# Nanobody edits against a DUF4279 domain-containing protein

The target is a DUF4279 domain-containing protein: MIDELRLSVLLRGEMFSPKEAENITGLRLQDKLELGEISPRGRYRGKPIPYGTAQLEVPAEIPYDDRLMWIVRALEVNLKQLYECGAEETRVYAGYFYKDQCNFGFSKEELSAIAKLNIDFDISCYDMSDEDEE

The starting nanobody: EVQLVESGGGVVQPGGSLRLSCAASGSIFDVESMYWYRQAAGIERELIATISSRGRADYVDSVKGRFTISRDNSENTMYLQMNSLRAEDTGLYYCAAHILVGSGFSPYWGQGTLVTVSS

Here is the predicted structure of the unmutated complex.
């Protein structure tokens, strides 16, 4: 099977409202929780979450080659407004699902573009080489 | 104003070929990902082929080996070469693209071009 790179942006802040952010920016956000909502997952599962949070996921139709630049373009237009909505913690997350060997890279143009956003970029690699518990 | 305009649809016999074009025009800073969708009567619109800004193509299984997507970035134009056409390929073919303009980055859609495969 083909290796998969999933890219998303984590948005979080004590005063962050994903609903407000969608209204102001026009972005579609996923996994949205408003401050005080009962979290279905993670550290606060079953409890009121003490911050607002959401993810901006790259749409599935975006070809692999274009996914990082999609994030860059989406954030270039909207990052100031997201901060103004309270998204004090903004982070790009790359999840790479691979078989056999974890090989991926970014061009110097892609690296330069993401660096100008001045946000953290986390990478996690997931070995899918097991004979298939999938 | 940004527009995507498809052309090249028509009536063709089974086994025949058609070449669709999609040209992006207007005040465009850059055209990123481009897509062909099709919609047969009574069915949801389906993505059939994609091409990245770097020219890498991907296809759904039902068209692999018969359809070839390509693009000419100097003309902001995408093509779909359709060979070995079958009756089930009949439908309305839409061009779509993610386009960067001065005020934003968003998907754009063409109006569609009709392909009819019949004897």

Every structure and every effect on binding described here is predicted by computation, not measured.

## Step 1: H98L

What happens when leucine replaces the binder's His98, in CDR3?

H98L ranks far lower than the starting design, which remains the reference, meaning the best design so far. His98 rests against the target's Ile62, whereas the leucine variant has no reliably modelled position on the target. Leucine could also make a hydrophobic contact, so the ring's flat shape or polar nitrogens may be what is missing.

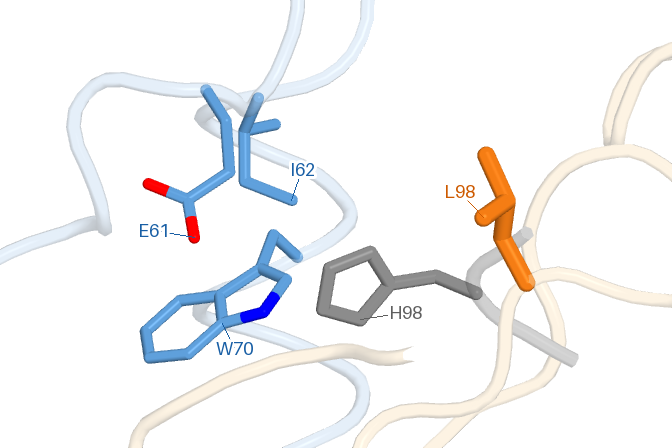
H98L, with the old side chain in gray, the new one in orange, and the target's Glu61, Ile62 and Trp70 in blue. Only one of the repeated predictions is pictured each time, with dashes for its possible hydrogen bonds; only those that persist from model to model count as bonds in the text.

## Step 2: S52Y

How does tyrosine fare in place of the binder's Ser52, in CDR2?

S52Y ranks far lower. Ser52 fits against the target's Pro63 and Asp65 and hydrogen-bonds to the aspartate. With tyrosine, no convincing complex emerges, probably because the ring needs more room than this spot offers.

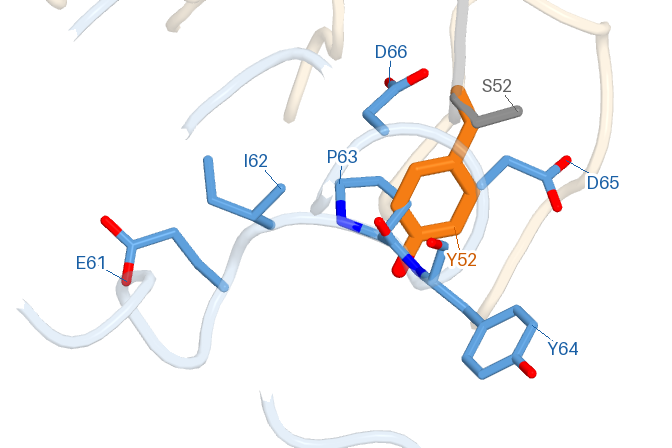
S52Y overlaid on the reference's pose, beside the target's Glu61 through Asp66.

## Step 3: S53R

What does arginine do at the neighbouring binder position, Ser53?

The S53R variant ranks far lower. Ser53 hydrogen-bonds to the target's Asp66 through both side chain and backbone. Arginine would complement that residue's charge, yet the variant cannot be placed with confidence, suggesting that short-range geometry matters more here.

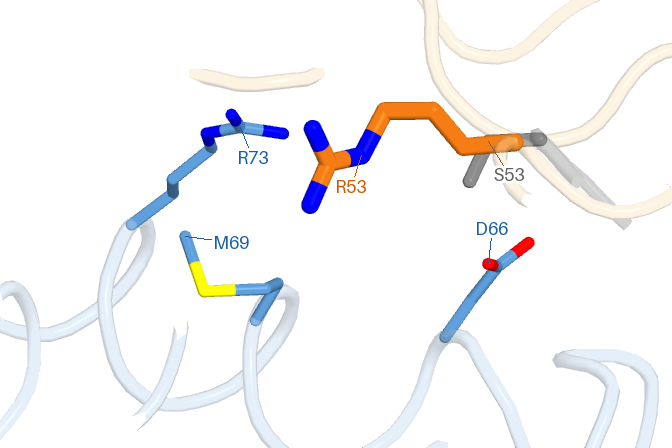
S53R with the target's Asp66, Met69 and Arg73.

## Step 4: S52T

What follows from changing the binder's Ser52 to threonine?

S52T ranks far lower. Threonine retains a hydroxyl like the one serine offers the target's Asp65, but the binder's placement becomes uncertain. Even an added methyl group may crowd this site.

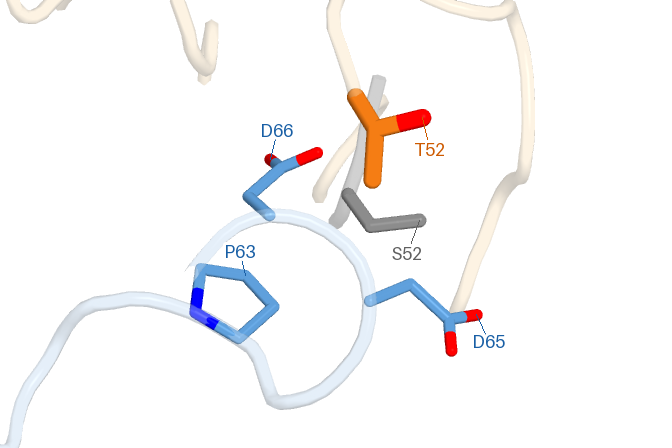
S52T with the target's Pro63, Asp65 and Asp66.

## Step 5: P107K

How does the design respond to lysine in place of CDR3's Pro107?

P107K ranks higher and becomes the reference. Proline makes no lasting contact with the target, while Lys107 forms a salt bridge with its loop residue Glu61. The binder also gains a hydrogen bond from Tyr37 to that glutamate, and a backbone hydrogen bond between its Ser33 and the target's Asp66. Charge pairing is the likeliest benefit, though removing proline may also let CDR3 settle differently.

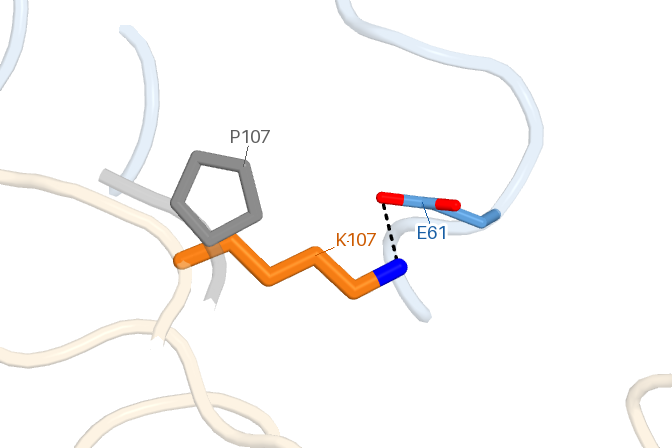
P107K with the target's Glu61.

## Step 6: S52T

With Lys107 in the binder, how does threonine fare at position 52?

S52T again ranks far lower. Serine's fit against the target's Pro63 and Asp65 gives way to a complex too uncertain to interpret. The added salt bridge apparently cannot compensate for disturbing CDR2.

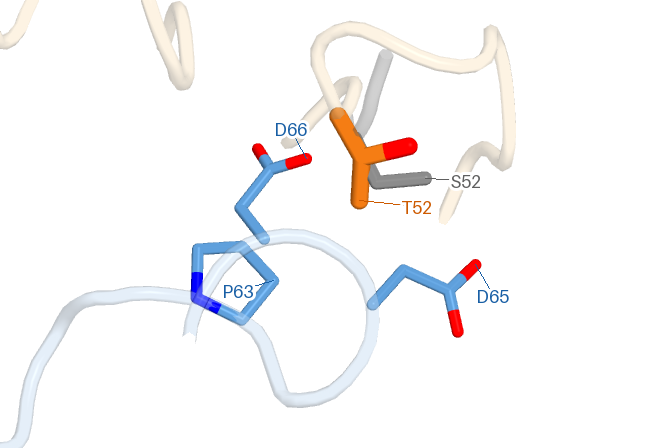
S52T beside the target's Pro63, Asp65 and Asp66.

## Step 7: S33M

What if the binder's Ser33, in CDR1, becomes methionine?

With S33M, the design ranks far lower. Ser33 touches the target's Pro63 and hydrogen-bonds to Asp66, whereas the variant finds no dependable binding arrangement. Methionine is longer and has no hydroxyl, and either difference could be responsible.

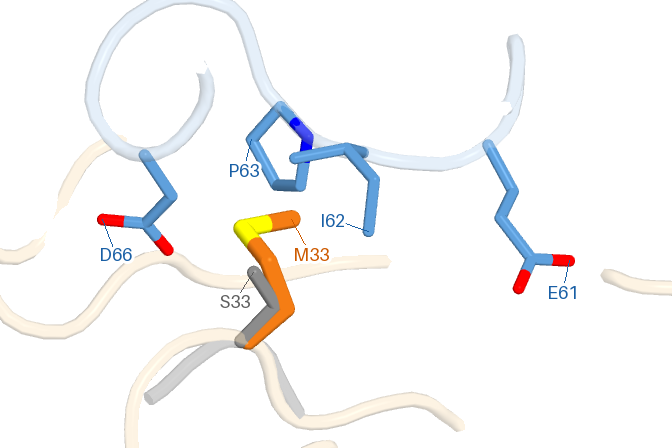
S33M overlaid on the reference's pose, with the target's Glu61, Ile62, Pro63 and Asp66.

## Step 8: E32L

What is the effect of replacing CDR1's Glu32 with leucine?

E32L ranks higher and joins P107K in the reference. Glu32 forms a salt bridge with the target's Arg73 but also sits near the negatively charged Asp66. Leucine instead lies against the target's Asp66 and Trp70.

Elsewhere, the binder's Thr50, His98 and Ser103 gain contact with the target's Pro63, Glu61 and Val77, respectively. The binder's Asp30 loses its salt bridge to Arg73, and its Ser33 and Tyr37 lose side-chain hydrogen bonds. Relieving repulsion and covering the tryptophan plausibly outweigh the lost polar contacts.

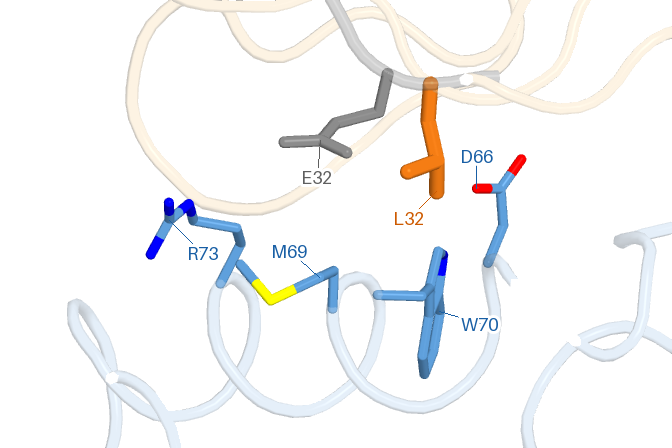
E32L with the target's Asp66, Met69, Trp70 and Arg73.

## Step 9: S52T

How does threonine at position 52 compare once the binder also carries Leu32?

S52T ranks lower, so serine stays. Thr52 preserves the contact with the target's Pro63 and the hydrogen bond to Asp65, and adds packing against that aspartate. Among other shifts, the binder regains Asp30's salt bridge, but its Tyr35 and Ser103 lose their packing against the target's Glu61 and Val77. Accommodating the methyl group may nudge the binder out of its preferred position.

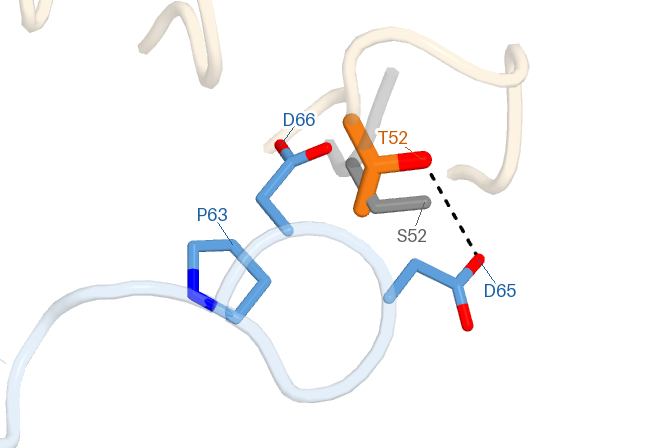
S52T near the target's Pro63, Asp65 and Asp66.

## Step 10: F105N

What happens when CDR3's Phe105 becomes asparagine?

F105N ranks lower. Phe105 lies against Trp70 and Arg73 on a target helix. Asparagine still reaches both and adds a hydrogen bond to Trp70's backbone, while the binder's Leu32 and Ser103 lose touch with the target's Asp66 and Val77. A small polar amide seems a poor substitute for a broad nonpolar surface.

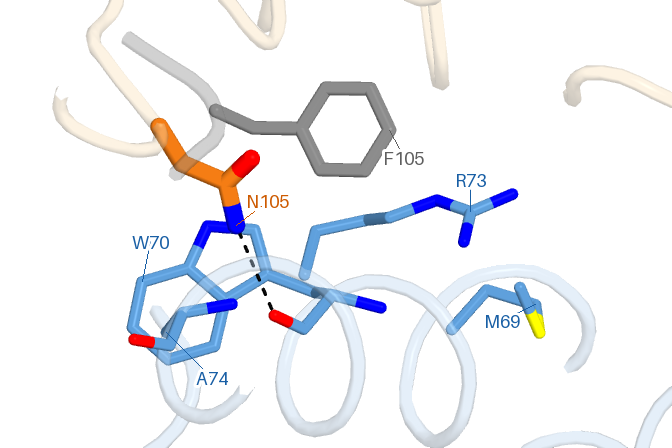
F105N with the target's Met69, Trp70, Arg73 and Ala74.

## Step 11: F105M

How does methionine do at the same binder position?

F105M ranks about level with the reference, which keeps Phe105. Methionine meets the target's Trp70 and Arg73 as phenylalanine does. This suggests that a sizeable hydrophobic side chain suffices, with or without an aromatic ring.

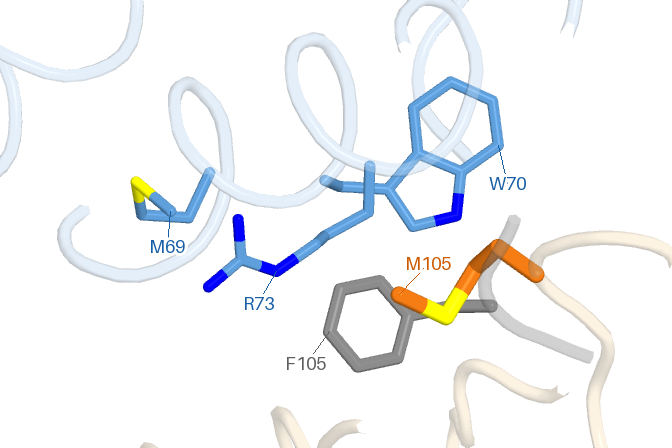
F105M with the target's Met69, Trp70 and Arg73.

## Step 12: H98W

What comes of exchanging the binder's His98 for tryptophan?

H98W ranks higher and is carried forward in the reference. His98 touches the target's Glu61 and Ile62. Trp98 keeps the Ile62 contact, hydrogen-bonds to Glu61 and extends to the target's Trp70. The binder's Leu32 and Phe105 also reach the target's Met69 and Ala74, respectively, and its Asp30 regains the salt bridge, although its Ser103 leaves Val77.

Tryptophan offers a ring NH, as histidine does, on a larger flat surface. Leucine has neither ring nor side-chain donor, which could explain the contrast with step 1.

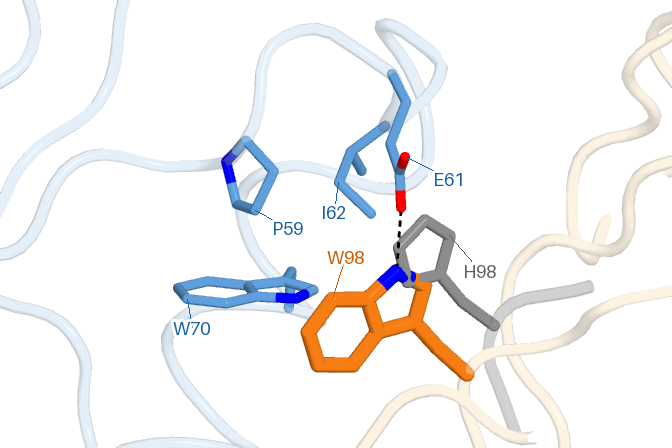
H98W with the target's Pro59, Glu61, Ile62 and Trp70.

## Step 13: F105A

What does alanine do in place of the binder's Phe105?

The F105A design ranks far lower. Phenylalanine now spans the target's Trp70, Arg73 and Ala74, whereas alanine reaches only Trp70. The binder's Asp30 also loses its salt bridge to Arg73. A lone methyl group probably leaves too much of this helix uncovered.

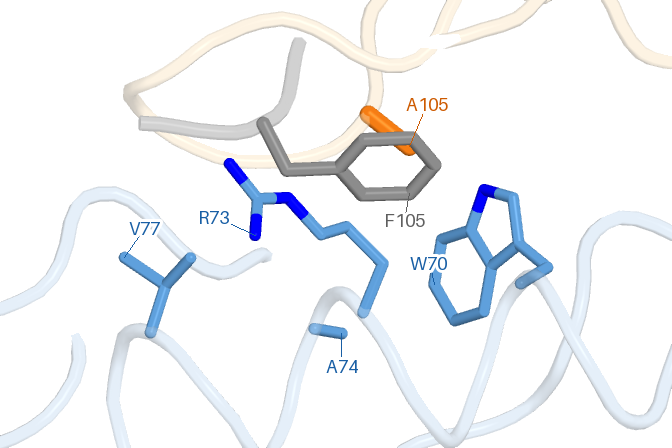
F105A with the target's Trp70, Arg73, Ala74 and Val77.

## Step 14: F105I

And what if the binder's Phe105 becomes isoleucine?

F105I leaves the ranking essentially unchanged, and Phe105 is retained. Isoleucine covers the same target residues: Trp70, Arg73 and Ala74. Together with methionine, asparagine and alanine, it points to hydrophobic bulk as the main requirement here.

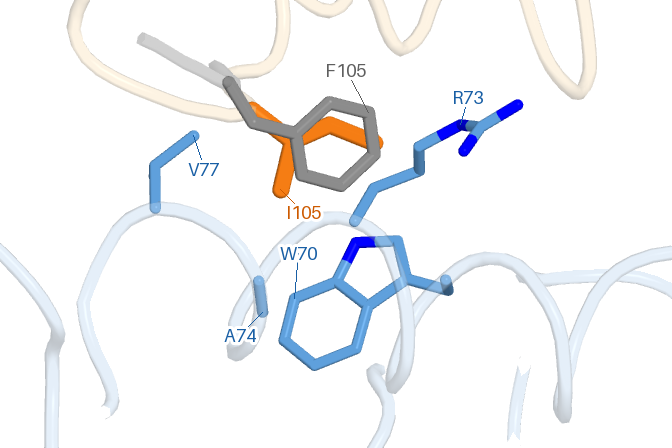
F105I with the target's Trp70, Arg73, Ala74 and Val77.

## Step 15: S52Y

With Trp98 in the binder, how does tyrosine fare at position 52?

S52Y ranks far lower. Serine touches the target's Pro63 and hydrogen-bonds to Asp65, while the tyrosine variant yields no trustworthy placement. The edits elsewhere do not appear to make room for a ring.

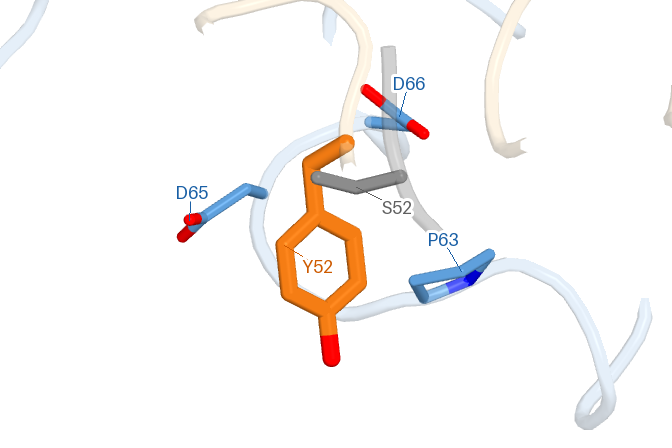
S52Y with the target's Pro63, Asp65 and Asp66.

## Step 16: S52T

How does threonine compare with Ser52 in this same reference?

S52T ranks lower and is set aside. Threonine keeps serine's contacts and adds packing against the target's Asp65. The binder's Arg54 also settles against Asp65 and loses its hydrogen bond to the target's Ser107. The losses differ from those in step 9, so no single contact explains threonine's repeated cost, though a tight fit remains plausible.

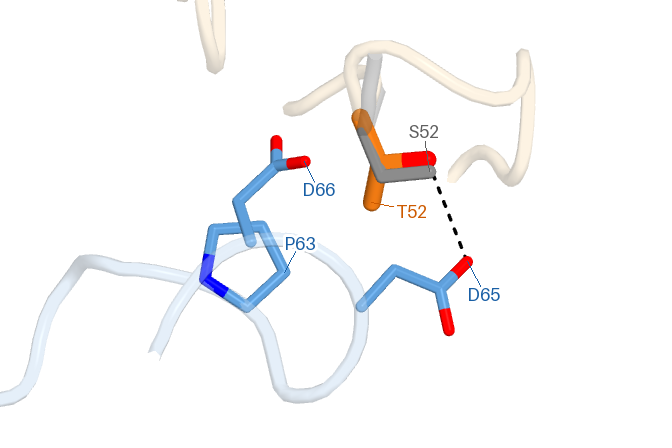
S52T alongside the target's Pro63, Asp65 and Asp66.

## E32L/H98W/P107K and what the target wants

The best design overall, E32L/H98W/P107K, ranks far higher than the start and has a confidently predicted interface: EVQLVESGGGVVQPGGSLRLSCAASGSIFDVLSMYWYRQAAGIERELIATISSRGRADYVDSVKGRFTISRDNSENTMYLQMNSLRAEDTGLYYCAAWILVGSGFSKYWGQGTLVTVSS

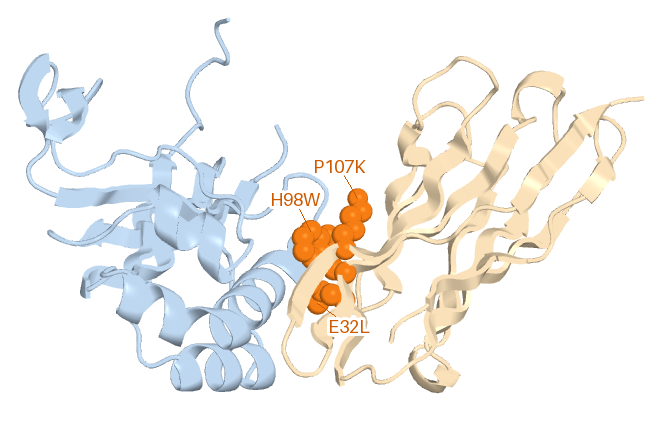
The whole complex, with the target pale blue, the binder pale orange and the E32L/H98W/P107K side chains as orange spheres.

Against the target's Pro63, Asp65 and Asp66, the predictions favor small hydrogen-bonding residues: the binder's Ser33, Ser52 and Ser53. Around the target's Trp70 they favor hydrophobic cover, with leucine at binder position 32, tryptophan at 98, and phenylalanine, methionine or isoleucine at 105. The target's Glu61 is well served by a positive charge at binder position 107 and a hydrogen-bond donor at 98. The binder's Asp30, Tyr35, Thr50, Arg54 and Leu100 also make modelled contacts, but no edit tests their importance.

The predictions argue against enlarging those serines, even to threonine at 52. They also disfavor glutamate at binder position 32 beside the target's Asp66, leucine at 98, and a small or polar side chain at 105.